Side-chain changes in a nanobody designed against a thioredoxin

The target was thioredoxin from Anaerolineales: MQTAPINVTNETVETAVLQANLPVLLDFWADWCPPCKMISRWLDKIAPDYANQLIIAKVDVTHDRTVADQFDVRSMPTLLWLVNGKVKYRLVEEFNEAELRTLLDSLLQDNMSTHNE

The starting nanobody, numbered sequentially along its chain, was: QVQLQESGGGLVQAGGSLRLSCTYSGQTSSIKLMGWFRQAPGKERETVATIFLRYGLTQYADAVKGRFTISRDNAKDTVYLEMNSLKPEDTAVYYCASSRSLLLNAEYANWGQGTQVTVSS

All structures and binding changes were predicted by computation, and none was measured in the laboratory.

The first candidate combined Phe52Pro and Thr58Ser in CDR2 with Leu102Met and Leu104Val in CDR3. Phe52 had rested on target Leu103 and Thr58 had grazed target Asp110, while Leu102 lay against target Glu93, Phe95 and Glu99, and Leu104 against target Thr102. The candidate was predicted to bind far more loosely than the starting nanobody, which remained the working design. It had no reliable pose, and no single mutation could be blamed.

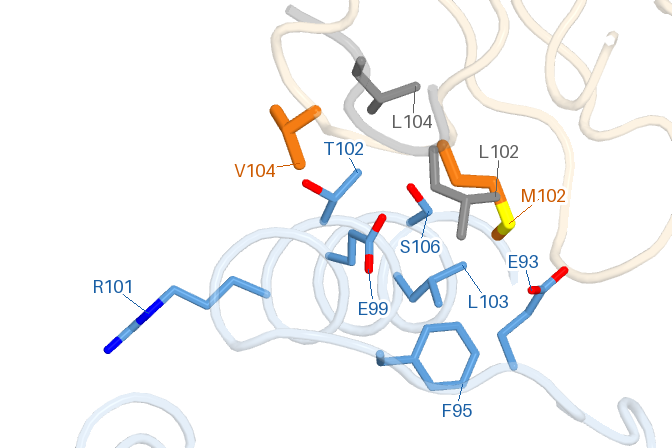
Leu102Met and Leu104Val laid onto the earlier pose near target Phe95, Glu99 and Thr102, with old side chains gray, new ones orange and target residues blue. These views use one predicted model apiece and draw its polar contacts as dashes; the discussion ignores those that don't recur across predictions.

Leu102Phe alone replaced the leucine that met target Glu93, Phe95 and Glu99. Predicted affinity declined. The complex could not be placed with confidence, perhaps because a rigid ring fitted this site less well than leucine.

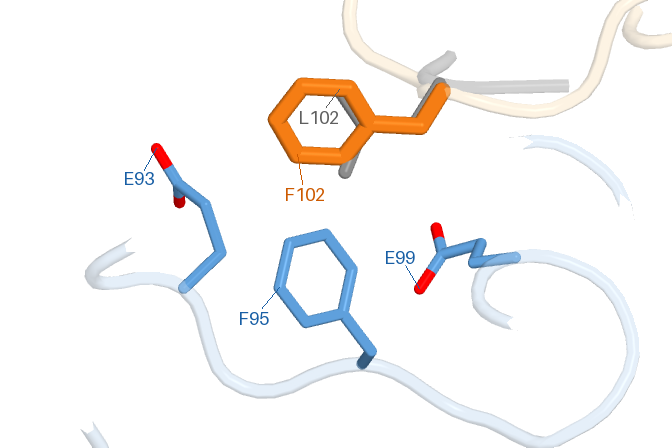
Leu102Phe with target Glu93, Phe95 and Glu99.

Phe52Leu removed the ring lying on target Leu103, and modelled binding went down. The pose became uncertain. Since leucine is also hydrophobic, the position probably needed the size or flat face of a ring.

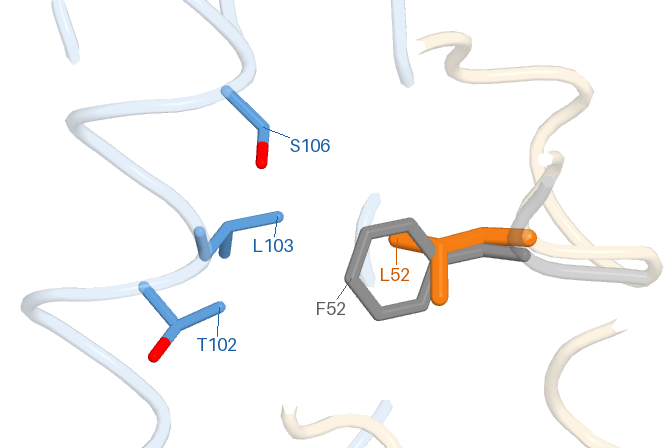
Phe52Leu with target Thr102, Leu103 and Ser106.

Gly56Ala added a methyl group to a CDR2 residue that had only brushed target Tyr89. The predicted interaction kept roughly its former strength, and the mutation was not adopted. Alanine made no consistent contact, suggesting a peripheral position.

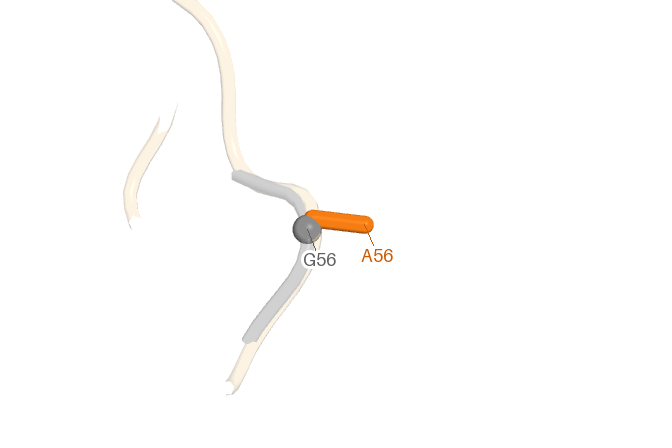
Gly56Ala, with no target residue close enough to be drawn.

Leu102Trp put the largest side chain in place of the leucine beside target Glu93, Phe95 and Glu99. Modelled with the target, this candidate seemed a much weaker binder. No dependable pose emerged, and the greater loss than with phenylalanine suggested limited room.

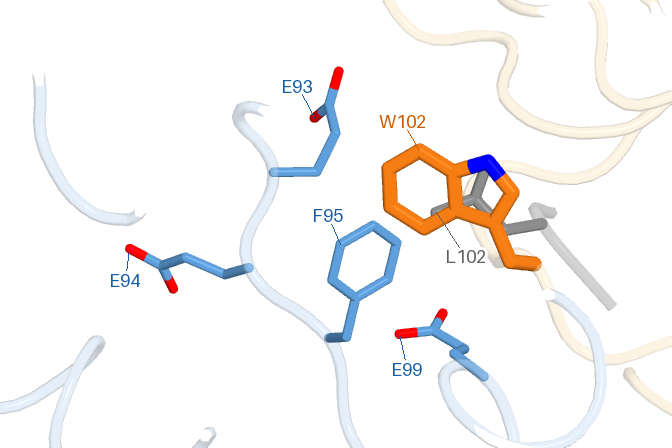
Leu102Trp with target Glu93, Glu94, Phe95 and Glu99.

Leu57Ile altered a CDR2 residue in contact with target Tyr89, Ser106, Leu107 and Asp110. It was a predicted improvement and entered the working design. Isoleucine kept all but the Asp110 contact, and binder Tyr55 gained a hydrogen bond to the backbone of target Val92. Branching nearer the backbone may have settled the loop while preserving hydrophobic packing.

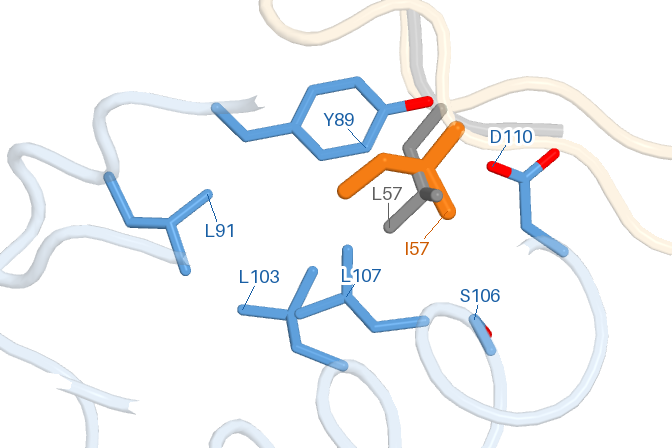
Leu57Ile with target Tyr89, Ser106, Leu107 and Asp110.

The next candidate carried Phe52Thr, Leu53Ile, Arg54Ser and Ile57Leu. Phe52 had touched target Leu103, Leu53 had no regular partner, Arg54 met target Val92 and formed a salt bridge with Glu93, and Ile57 covered target Tyr89, Ser106 and Leu107. Binding was predicted to be much looser, with no trustworthy pose. Losing the ring, the charge and the isoleucine could each have contributed.

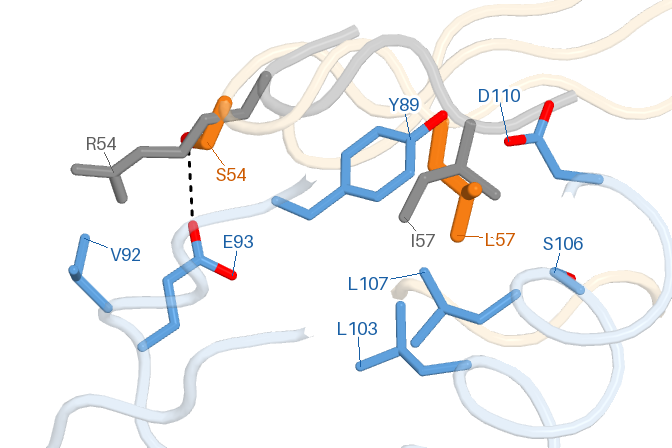
Ile57Leu and Arg54Ser with target Tyr89, Val92, Glu93 and Leu107.

Phe52Asn, Tyr55Ser, Ile57Val and Leu102Ile followed together. Tyr55 had lain against target Leu91 and Glu93, hydrogen bonding to Glu93 and the Val92 backbone, while the other three covered target residues including Leu103, Leu107 and Phe95, respectively. Computed affinity declined steeply. The pose was unresolved, plausibly because so much packing surface had been removed.

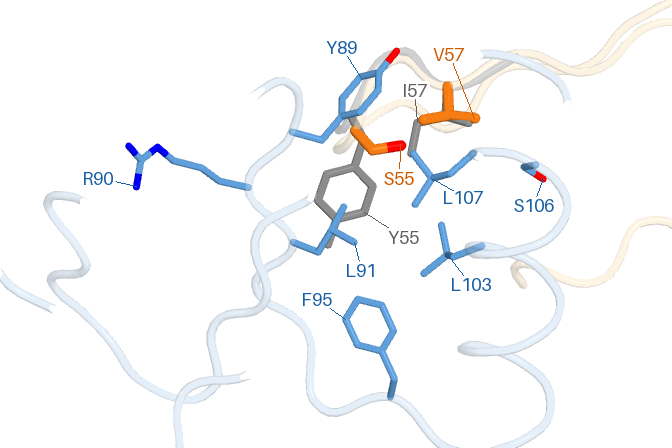
Tyr55Ser and Ile57Val laid onto the earlier pose near target Tyr89, Leu91 and Leu107.

Another candidate joined Lys32Arg in CDR1 to Phe52His, Tyr55Leu and Leu103Gly. Lys32 had formed a salt bridge with target Glu93, Phe52 had met target Leu103, Tyr55 had bonded to target Val92 and Glu93, and binder Leu103 had touched target Ala98 and Glu99. Predicted binding went down sharply. Arginine preserved the charge, but without a credible pose the four effects could not be separated.

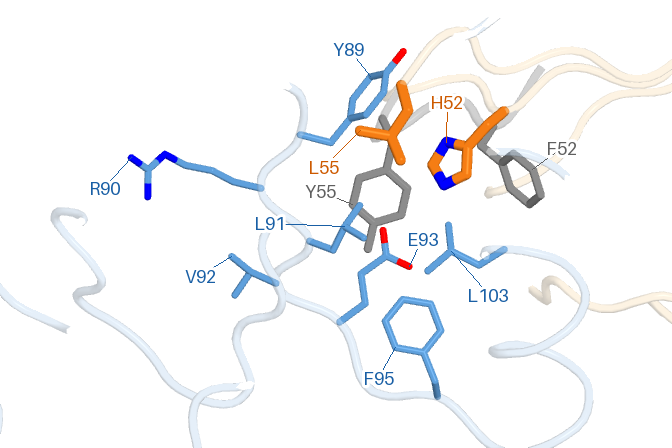
Tyr55Leu and Phe52His with target Leu91, Val92, Glu93 and Leu103.

Arg54Gly, Tyr55Asn, Leu103Gln and Leu104Ile changed two partners of target Glu93 and the two leucines facing target Ala98, Glu99 and Thr102. The modelled interaction lost much of its strength, and no convincing complex formed. Disrupting the polar network around Glu93 was one possible cause.

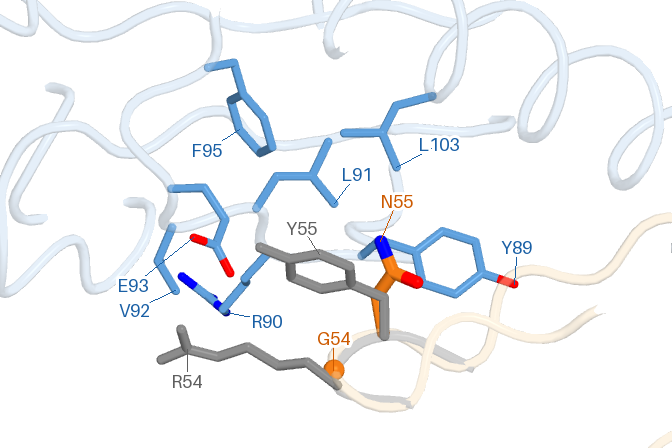
Tyr55Asn and Arg54Gly laid onto the earlier pose near target Leu91, Val92 and Glu93.

Gln59Leu replaced a CDR2 residue that touched and hydrogen bonded to target Ser106. In the model this candidate appeared a far stronger binder, and it became the working design. Leucine lay against target Ser106 and Gln109, binder Phe52 reached Ser106, and binder Thr58 gained a hydrogen bond to target Asp110. Closer packing along this helix apparently outweighed the lost bond.

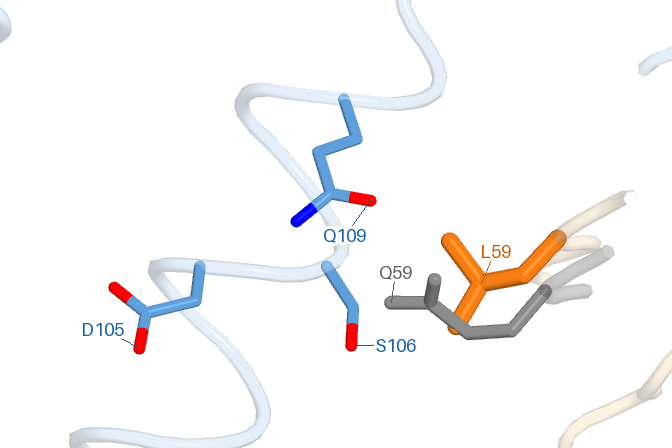
Gln59Leu with target Asp105, Ser106 and Gln109.

Tyr55Phe, Ile57Asn, Leu102Asp and Leu103Phe were then combined. Tyr55 had bonded to target Val92 and Glu93, Ile57 had covered target Tyr89, Ser106, Leu107 and Asp110, and the leucines had spanned target Phe95, Ala98 and Glu99. The set was a large predicted setback and left the pose in doubt. Possible causes included the missing hydroxyl and an aspartate introduced near target Glu99.

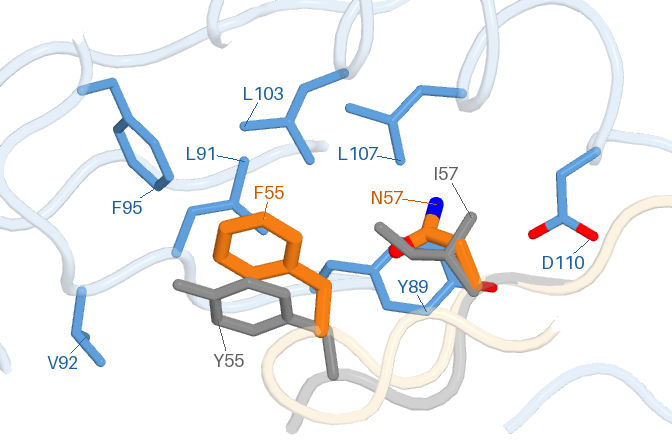
Tyr55Phe and Ile57Asn laid onto the earlier pose near target Tyr89, Leu91, Val92 and Leu107.

Phe52Tyr, Thr58Pro, Leu103Asn and Leu104Val came next. Phe52 had touched target Leu103 and Ser106, Thr58 had hydrogen bonded to target Asp110, and the leucines had met target Ala98, Glu99 and Thr102. This candidate was predicted to bind far more tightly, and all four mutations were carried forward. Tyr52 stayed on target Leu103 and hydrogen bonded to its backbone and to target Thr102. Pro58 rested on target Asp110, Asn103 kept the former leucine's contacts, and Val104 added a backbone hydrogen bond to target Thr102. Binder Leu102 regained target Glu93, and framework residues Tyr60 and Lys65 reached target Gln109. The added bonds and broader footprint may explain the gain, which belonged to the set as a whole.

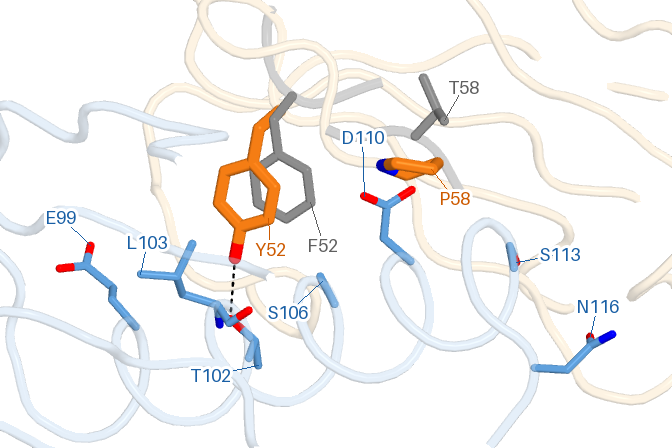
Phe52Tyr and Thr58Pro with target Thr102, Leu103, Ser106 and Asp110.

Pro58Glu exchanged the proline on target Asp110 for an acid. Predicted affinity declined markedly. Glutamate only skimmed target Ser106, Gln109 and Asp110, and binder Tyr60 lost its packing against Gln109. Charge repulsion or a less rigid backbone could have been responsible.

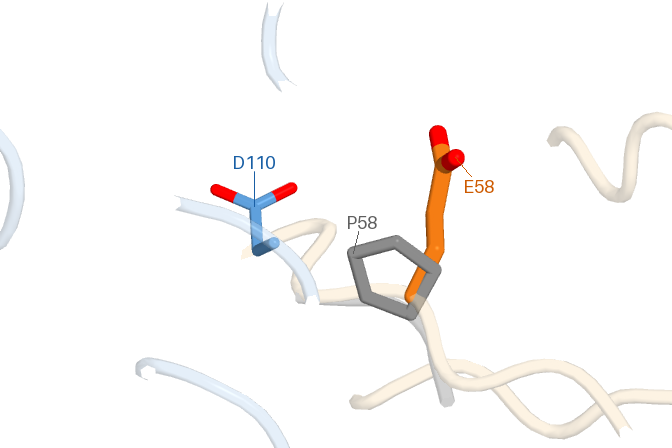
Pro58Glu with target Asp110.

Ser101Glu altered a CDR3 residue in marginal contact with target Glu99. Computed binding went down greatly. The glutamate found no stable partner. Binder Lys32 gained a salt bridge to target Glu99 and binder Leu102 touched target Thr102, but Tyr52 lost its bond to Thr102, and Leu102 lost both its target Glu93 contact and its backbone bond to Glu99. Repulsion from this acidic patch probably shifted the loop.

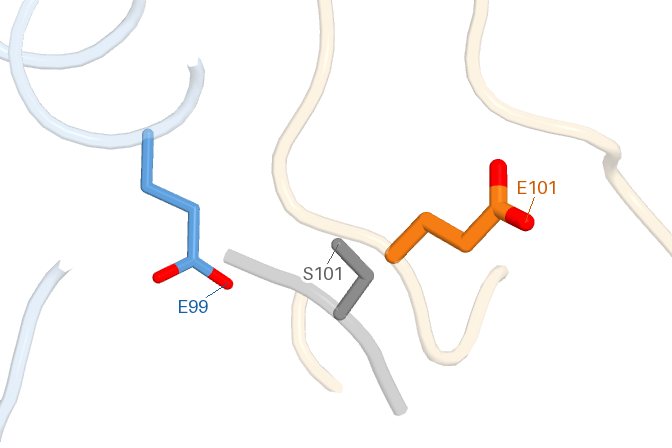
Ser101Glu with target Glu99.

Tyr55Leu, now alone, removed a ring that lay along target Arg90, Leu91 and Glu93 and hydrogen bonded to Val92 and Glu93. The predicted interaction lost a great deal of strength. Leucine touched only Leu91, while binder Lys32 lost its salt bridge to Glu93 and binder Leu102 its backbone bond to target Thr102. The tyrosine thus seemed to support contacts beyond its own.

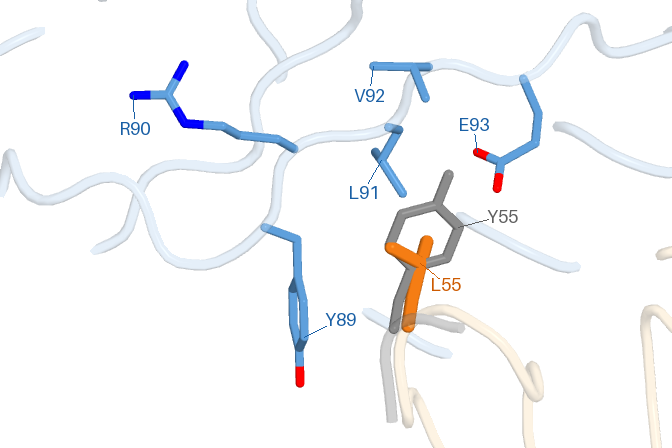
Tyr55Leu with target Arg90, Leu91, Val92 and Glu93.

Val104Leu restored the original residue where valine had touched target Thr102 and bonded to it through the backbone. As modelled, the candidate seemed a weaker binder. Leucine kept the contact but not the bond, and the backbone bond from binder Leu102 to target Glu99 also vanished. The smaller valine probably let CDR3 approach the helix more closely.

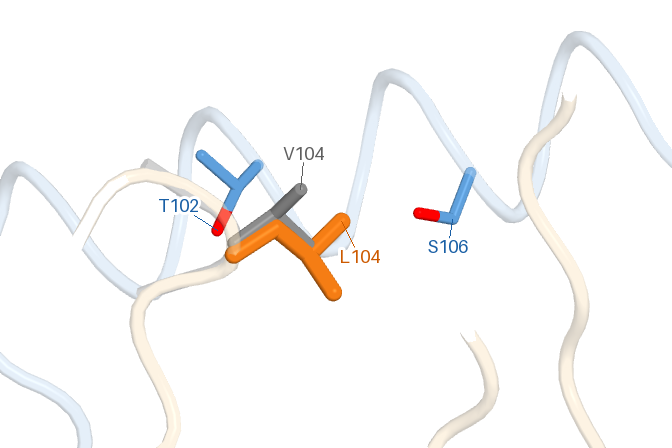
Val104Leu with target Thr102 and Ser106.

Leu102Pro replaced a residue that touched target Glu93, Phe95 and Glu99 and made backbone hydrogen bonds to target Glu99 and Thr102. It was a predicted setback. Only the Glu99 contact and the Thr102 bond survived, consistent with proline's short reach and lack of an amide hydrogen.

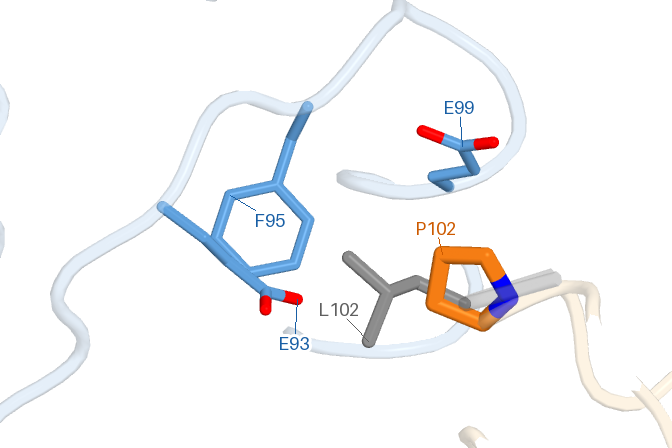
Leu102Pro with target Glu93, Phe95 and Glu99.

The best design overall carried Phe52Tyr, Leu57Ile, Thr58Pro, Gln59Leu, Leu103Asn and Leu104Val, and was predicted to bind far better than the start, with a confidently modelled interface. Its sequence was: QVQLQESGGGLVQAGGSLRLSCTYSGQTSSIKLMGWFRQAPGKERETVATIYLRYGIPLYADAVKGRFTISRDNAKDTVYLEMNSLKPEDTAVYYCASSRSLNVNAEYANWGQGTQVTVSS

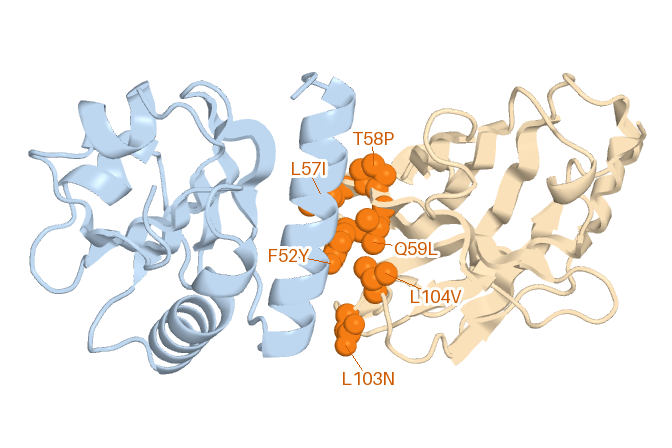
The final complex, with the target pale blue, the binder pale orange and side chains differing from the start as orange spheres.

The predictions favored an interface carried by CDR2 and CDR3. Around target Glu93, they favored Tyr55, with its ring and hydroxyl, beside the positive charges of Lys32 and Arg54, although neither charge was tested alone. Along the helix from target Thr102 to Asp110, they favored an aromatic residue at binder position 52, tyrosine in the best design, with hydrophobic Ile57 and Leu59 and proline rather than glutamate at 58. In CDR3, they favored leucine at 102 against target Phe95 and a compact valine at 104, while Asn103 was supported only in combination. They disfavored leucine in place of the rings at 52 and 55, large aromatics or proline at 102, and acidic side chains at 58 and 101, near target Asp110 and Glu99.